Mutating an antibody Fv against ribosomal protein eS27

The target was small ribosomal subunit protein eS27 from a Candidatus Bathyarchaeota archaeon: MSEWNKLIPKPKSNFLRVRCRKCNNEQDIFGSPVNKVTCNVCGALLAEPSGGKAKLRDSDVQAVLE

The starting antibody Fv had these variable domains: VH: QVQLQESGPGLVKPSETLSLTCTVSGGSSSISRSNWGWIRQPPGKGLEWIGSIYNARRTYYNPSLKSRVTISVDTSKNQFSLKMNSMTAADTAVYYCARIELYTEDLSSDTMSPYFQYWGQGTLVTVSS VL: QSALTQPPSVSGAPGQRVAISCTGSSANIGATGYVHWYQQLPRTAPKLLIYGNDVRSSGVPDRFSGSQSGTSASLVITGLQPEDEADYFCQSDDVSLRADVFGTGTKVTVL

A model of the two together, with the target as the first chain:
């Protein structure tokens, strides 16, 4: 793999700002959650645990928080 | 909803420096904790990525422009800027600012693919004597 | 040459299907696996249409769909409408150039 992946920040802090696809609410989430993460406004499923870093559901990453 | 507006001179003389500013409004996050890009389009031509700035700190530039381009953030004014030195007629284009988001399905992936979610309306910059 | 190549134009009658290819390489689409699409109506800024290969941006009708395989991607418009007449651009990142790259652009004409 080339170094391109190192030009785009990877989540080392395990916190991300995401946008809810259902209502456009923005919130910070932990990248390695123990439980399902839901939107604070509409309740949509944003992420779920997968034995380490989360799988994203109805959410998109706005920024990796450093 | 985030809104972006480019501002700057519409006319630049050859060999001089272009300075453009993008003013960001309507967002809930600090401009310094977000990701931003500049894209240009010569009249009647395609889109060309100029460069991007991540978290007000990490900059990436198009290799063909890298020696002449600087992107920076002014957090106090909620603005980010493009400076491009040594302008020529070939640099005549509409210049767009944009907000970047990152696509991935799985945070364990080593790949996050940037895309331009929100765009300014664009500003025409003409390079002429 | 551009890193991502698209046909210069495609056309169709209202109600028909058109497809726009985006041909890349192992350094871009083949390495990253993701393509994004933008619609640019005449005299306007581009707007995000599809991201992550197949996710429609908010407000985009389901007659727009995207796919990616290998080093190429495709945008399909079914039920073509007069308002779909626009320029369409694909976009990916290129690990060799260490850059974001846009496709050459495709003008869709509705007959």
């Amino acid at each position: 793999m080339s170094e391109w992946n190192k030009l785009i920040p990877k989540p080392k802090s395990n916190f991300l700002r995401v946008r809810c696809r259902k209502c456009n609410n923005e919130q910070d989430i932990f990248g390695s959650p123990v439980n399902k993460v839901t939107c604070n406004v509409c309740g949509a499923l944003l992420a779920e645990p997968s034995g380490g870093k989360a799988k994203l559901r109805d959410s998109d990453v706005q920024a990796v928080l450093e | 909803q985030v809104q972006l507006q480019e501002s700057g001179p519409g006319l630049v003389k050859p060999s001089e420096t272009l300075s453009l500013t993008c003013t960001v409004s309507g967002g809930s996050s600090s401009i310094s904790r977000s990701n931003w890009g500049w894209i240009r389009q010569p009249p009647g031509k395609g889109l060309e990525w100029i460069g991007s700035i991540y978290n007000a700190r990490r900059t990436y530039y198009n290799p063909s422009l890298k020696s002449r381009v600087t992107i920076s953030v002014d957090t106090s004014k909620n603005q980010f800027s493009l400076k491009m030195n040594s302008m020529t007629a070939a640099d005549t284009a509409v210049y767009y600012c944009a907000r970047i988001e990152l696509y991935t399905e799985d945070l364990s992936s080593d790949t996050m693919s940037p895309y331009f979610q929100y765009w300014g309306q664009g500003t025409l910059v003409t390079v002429s004597s | 040459q551009s890193a991502l190549t698209q046909p210069p134009s495609v056309s169709g009658a209202p109600g028909q299907r058109v497809a726009i290819s985006c041909t890349g390489s192992s350094a871009n689409i083949g390495a990253t696996g993701y393509v994004h699409w933008y619609q640019q109506l005449p005299r306007t800024a581009p707007k995000l249409l599809i991201y992550g290969n197949d996710v429609r941006s908010s407000g985009v009708p389901d007659r727009f769909s995207g796919s990616q395989s290998g080093t190429s991607a495709s945008l399909v418009i079914t039920g073509l409408q007069p308002e779909d007449e626009a320029d369409y651009f694909c976009q990916s990142d290129d690990v060799s150039l260490r850059a974001d790259v846009f496709g050459t652009g495709t003008k869709v004409t509705v007959l």

Residues are numbered sequentially along each chain. The site comprised the target's N-terminal helix around Trp4 and Leu7, the loop after it, and a strand surface including Arg19 and Asp60 to Val64. All structures and outcomes were computed, not measured, with each mutation's effect deduced from how a predicted complex was rated. Each trial was compared with the best design so far, called the parent sequence.

The first trial put glutamine in place of heavy-chain Ile100 and Met112, and methionine in place of heavy-chain Tyr103. The variant ranked far lower and could not be placed reliably on the target. Ile100 and Tyr103 had only grazed the site, but Met112 had rested on target Val64, a nonpolar contact that glutamine would probably serve poorly.

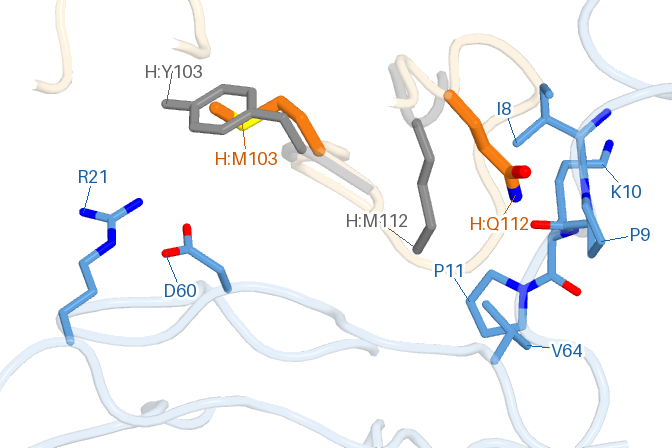
Heavy-chain Gln112 and Met103, overlaid on the parent's pose near target Val64, Arg21 and Asp60, with old side chains gray, new ones orange and target residues blue. These views use one predicted model apiece and draw its polar contacts as dashes; only those that persist from model to model count as bonds in the text.

Next came lysine in place of heavy-chain Arg58, valine in place of Leu102 and isoleucine in place of Leu107 on the same chain. Predicted affinity decreased sharply, again without a dependable pose. Arg58 had paired with target Glu66. Both leucines had made backbone hydrogen bonds, Leu102 to target Val61 and Leu107 to Ala54, and Leu107 had nestled among target Leu16, Gly31, Lys53 and Leu56. Side chains branching close to the backbone may have crowded these pairings.

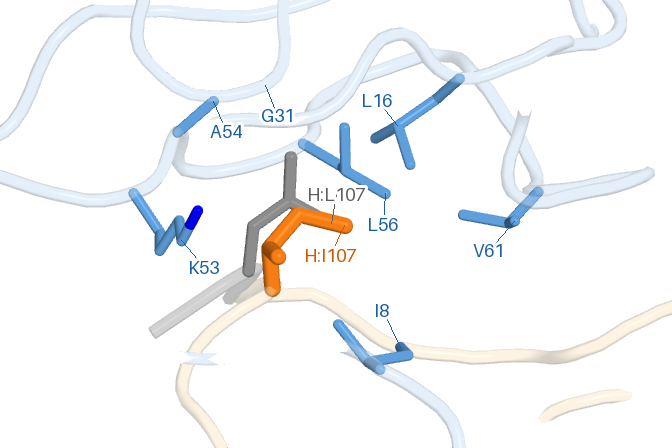
Isoleucine in place of heavy-chain Leu107, among target Leu16, Gly31, Lys53, Ala54 and Leu56.

The third trial combined methionine in place of heavy-chain Tyr103 with isoleucine in place of light-chain Val55 and glutamate in place of light-chain Ala99. Computed binding went down steeply. Met103 and Ile55 both leaned on target Arg21, while Glu99 found no stable partner. Elsewhere, heavy-chain Arg33 lost its salt bridge to target Asp28, and heavy-chain Asn35 its hydrogen bond to the target's Gln62 backbone, which may have outweighed the new packing.

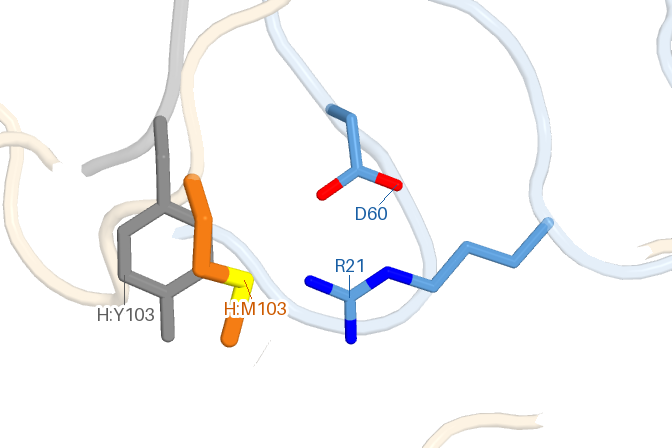
Methionine in place of heavy-chain Tyr103, beside target Arg21 and Asp60.

With tyrosine in place of heavy-chain Arg58 and asparagine in place of light-chain Asp100, the modelled interface improved. Tyr58 exchanged the salt bridge with target Glu66 for a hydrogen bond and laid its ring against target Pro9. Heavy-chain Tyr54 and Tyr60 also gained packing on target Ile8. Since Asn100 made no lasting contact, this aromatic cluster was the likelier cause. Both mutations entered the parent sequence.

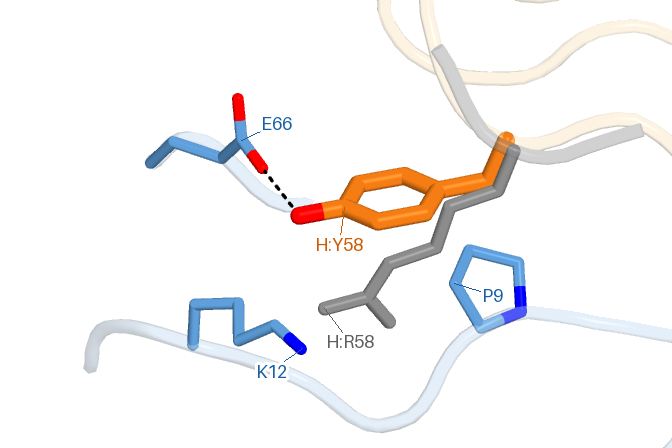
Tyrosine in place of heavy-chain Arg58, with target Pro9, Lys12 and Glu66.

The fifth trial placed serine in place of heavy-chain Asn55, leucine in place of heavy-chain Asp110 and phenylalanine in place of light-chain Val95. It ranked far lower. Asn55, in CDR-H2, had hydrogen-bonded to the backbone of target Val64, which the shorter serine hardly reached. Leu110 only brushed the target's helix, and Phe95 packed on target Leu7 where valine had met Glu3. The missing hydrogen bond was a plausible cost.

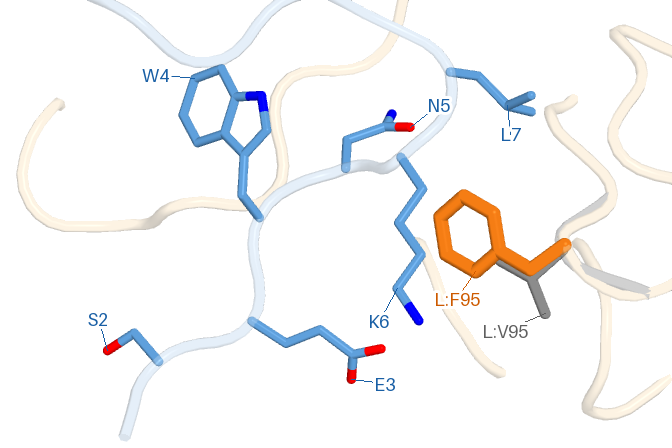
Phenylalanine in place of light-chain Val95, alongside target Ser2 to Leu7.

Three heavy-chain mutations followed: lysine in place of Asn55, valine in place of Thr111 and tryptophan in place of Met112. The modelled interface deteriorated greatly. Lys55 formed a salt bridge with target Glu66 but gave up the bond to Val64. Trp112 also left target Val64, lying instead against Lys10, Pro11 and Val61, while Val111 remained peripheral. Heavy-chain Glu105 lost its backbone pairing with target Leu56, suggesting that the bulky ring had displaced CDR-H3.

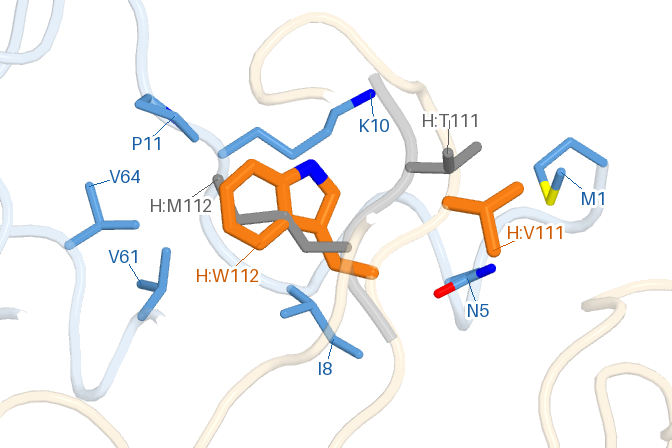
Tryptophan in place of heavy-chain Met112 and valine in place of Thr111, near target Asn5, Lys10, Pro11 and Val61.

Predicted affinity increased with phenylalanine in place of heavy-chain Tyr54 and glutamate in place of both light-chain Asp93 and Arg98. Phe54 kept the packing on target Ile8 and Pro9, so the hydroxyl appeared dispensable, and Glu93 still touched target Leu7. Glu98 removed a positive charge near target Lys6 and, in later models, formed a salt bridge with it. That reversal may have helped, although it was not tested alone. All three were carried forward.

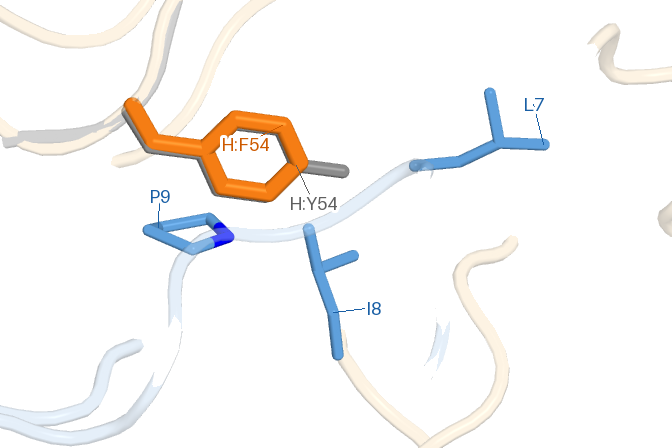
Phenylalanine in place of heavy-chain Tyr54, by target Leu7, Ile8 and Pro9.

The eighth trial changed CDR-H3, with aspartate in place of heavy-chain Glu101, phenylalanine in place of Tyr115 and leucine in place of Gln117. Computed binding went up. Glu101 had paired with target Arg19 but also lay near the like charge of target Asp60. The shorter aspartate kept the salt bridge without that close approach, probably easing repulsion. Phe115 now packed on target Asp60, and Leu117 retained contact with Arg19. This variant became the parent sequence.

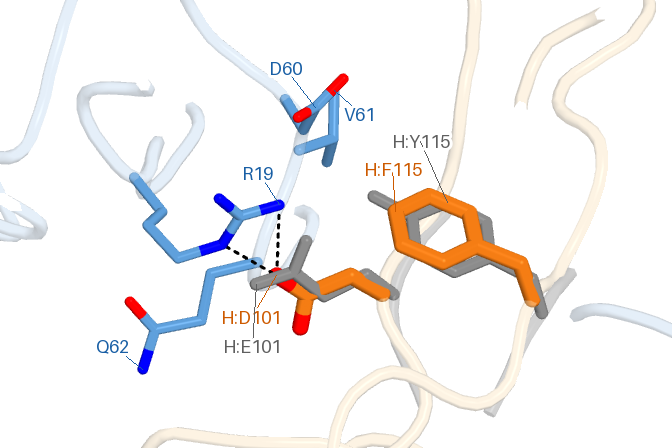
Aspartate in place of heavy-chain Glu101 and phenylalanine in place of Tyr115, facing target Arg19 and Asp60.

Glutamine in place of heavy-chain Arg33, tryptophan in place of heavy-chain Glu105 and lysine in place of light-chain Tyr51 left the ranking about unchanged. Gln33 turned a like-charge encounter with target Arg17 into a hydrogen bond, and Trp105 preserved the backbone bond to target Leu56. Lys51 gained a salt bridge with target Asp60 but sat near Arg19 and Arg21. Gains and costs may have cancelled, and the parent sequence was kept.

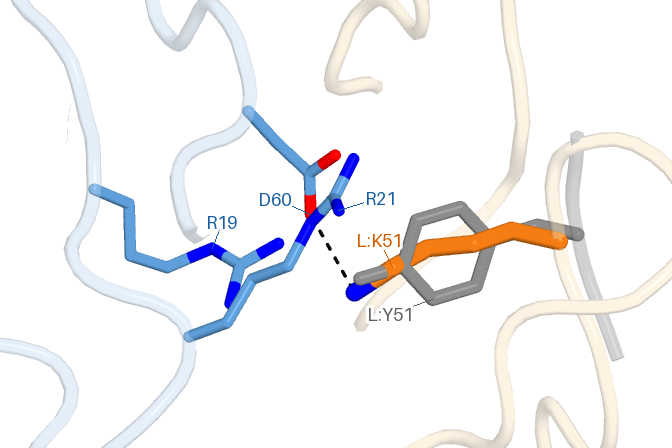
Lysine in place of light-chain Tyr51, among target Arg19, Arg21 and Asp60.

The tenth trial introduced tryptophan in place of heavy-chain Thr104, aspartate in place of light-chain Glu98 and isoleucine in place of light-chain Ala99. Predicted affinity held roughly steady. Trp104 added packing on target Trp4 and Val61, but heavy-chain Thr111 and Met112 lost theirs on target Trp4 and Val64. Asp98 no longer bridged to target Lys6, and Ile99 stayed marginal. Contacts seemed merely to have been traded, and none of the mutations was retained.

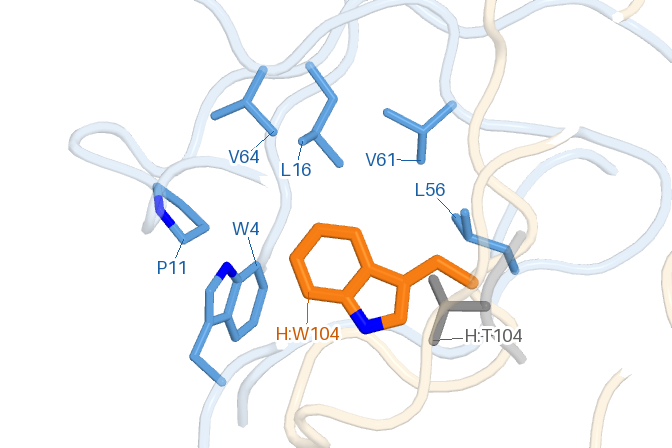
Tryptophan in place of heavy-chain Thr104, near target Trp4 and Val61.

When valine was put in place of heavy-chain Asp101 and tryptophan in place of light-chain Asn100, computed binding went down. Trp100 packed on target Leu7 and hydrogen-bonded to its backbone. Val101, however, could only rest against target Asp60, and the lost salt bridge to target Arg19 probably mattered more.

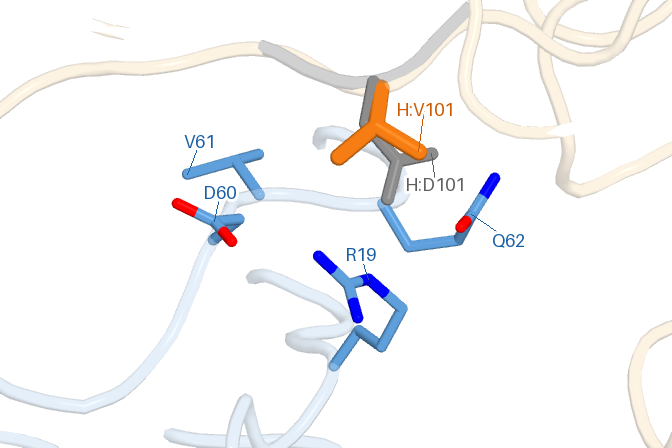
Valine in place of heavy-chain Asp101, beside target Arg19 and Asp60.

The twelfth trial used tyrosine in place of heavy-chain Asn55, asparagine in place of Asp101 and phenylalanine in place of Met112 on that chain. Predicted affinity decreased greatly. Tyr55 packed on target Pro9, Ala63 and Val64 without the backbone hydrogen bond. Neutral Asn101 bonded to target Asp60 instead of Arg19, and Phe112 shifted from target Val64 to Ile8 and Pro11. Any of these three losses could have contributed.

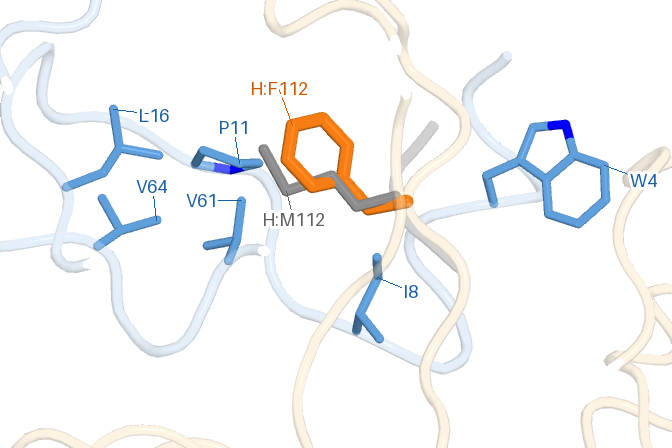
Phenylalanine in place of heavy-chain Met112, with target Ile8, Pro11 and Val64.

Another heavy-chain variant carried leucine in place of Tyr58, isoleucine in place of Leu102 and valine in place of Asp110. It ranked lower. Leu58 still touched target Pro9 but could not replace tyrosine's hydrogen bonds to target Lys12 and Glu66. Ile102 kept its backbone pairing with target Val61, whereas Val110 lost a backbone bond to target Trp4. Heavy-chain Asn55 also released target Val64, so the decline may have reflected several missing hydrogen bonds.

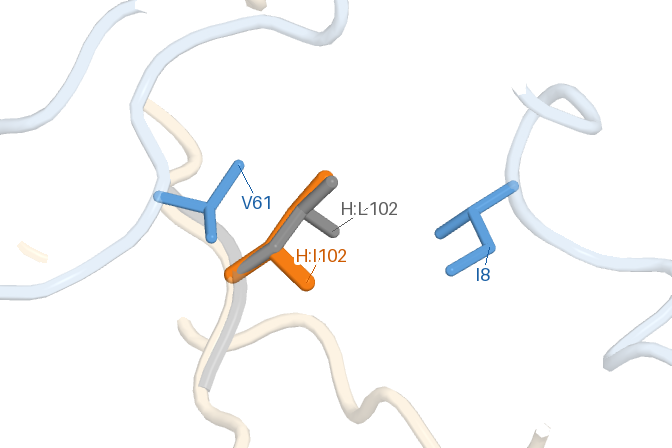
Isoleucine in place of heavy-chain Leu102, against target Ile8 and Val61.

The modelled interface deteriorated with valine in place of heavy-chain Phe54, serine in place of heavy-chain Thr104 and methionine in place of heavy-chain Leu117. Ser104 was as peripheral as threonine, and Met117 still met target Arg19. The clearest difference was that the small valine no longer reached target Ile8 and Pro9, which probably explained the result.

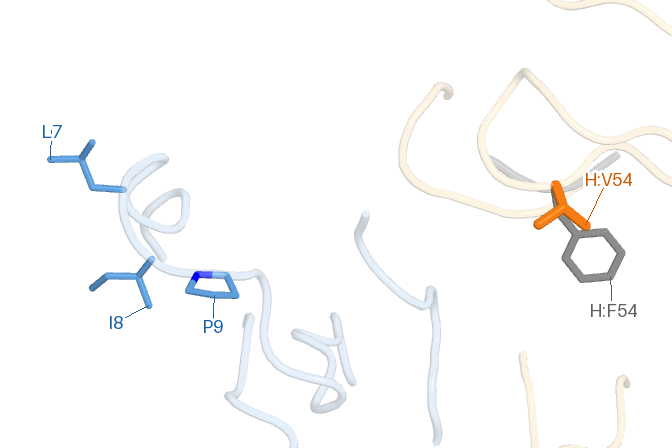
Valine in place of heavy-chain Phe54, opposite target Ile8 and Pro9.

Leucine in place of heavy-chain Phe54, together with tryptophan in place of heavy-chain Tyr58, decreased predicted affinity. Leu54 maintained contact with target Ile8 and Pro9, and Trp58 with Pro9, but the hydrogen bonds to target Lys12 and Glu66 disappeared. Nonpolar bulk at heavy-chain position 58 apparently could not substitute for tyrosine's hydroxyl.

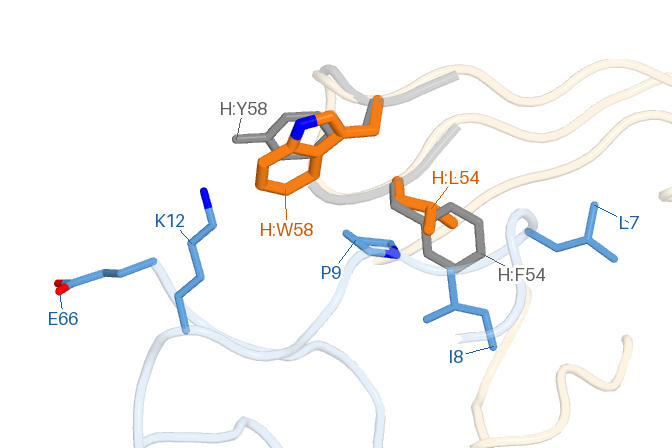
Tryptophan in place of heavy-chain Tyr58 and leucine in place of Phe54, near target Ile8, Pro9, Lys12 and Glu66.

The best design came from the eighth trial, ranked far higher than the start and had a confidently predicted interface. It carried heavy-chain Phe54, Tyr58, Asp101, Phe115 and Leu117, and light-chain Glu93, Glu98 and Asn100.

Its sequence was: VH: QVQLQESGPGLVKPSETLSLTCTVSGGSSSISRSNWGWIRQPPGKGLEWIGSIFNARYTYYNPSLKSRVTISVDTSKNQFSLKMNSMTAADTAVYYCARIDLYTEDLSSDTMSPFFLYWGQGTLVTVSS VL: QSALTQPPSVSGAPGQRVAISCTGSSANIGATGYVHWYQQLPRTAPKLLIYGNDVRSSGVPDRFSGSQSGTSASLVITGLQPEDEADYFCQSEDVSLEANVFGTGTKVTVL

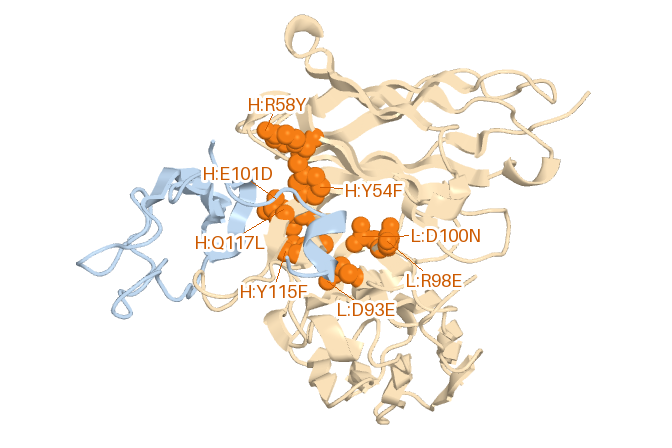
The final complex, with the target pale blue, the binder pale orange and the mutated side chains as orange spheres.

Because mutations were made in groups, the preference at any one position remains an inference. The predictions favored aromatic rings at heavy-chain 54, 58 and 60 over target Ile8 and Pro9, with tyrosine at 58 also bonding to target Lys12 and Glu66. They favored a short acid at heavy-chain 101 for target Arg19, and tolerated or favored an acid at light-chain 98 near target Lys6. Around target Val64 they preferred heavy-chain Asn55 for its backbone hydrogen bond and the slender, nonpolar Met112, since every variant replacing either ranked far lower. Heavy-chain Leu102 and Leu107 held CDR-H3 against the target through both packing and backbone pairing. The changes to avoid, by these predictions, were removing the charge at heavy-chain 101, shrinking 54, losing the hydroxyl at 58, and putting methionine at 103 or a polar or aromatic side chain at 112.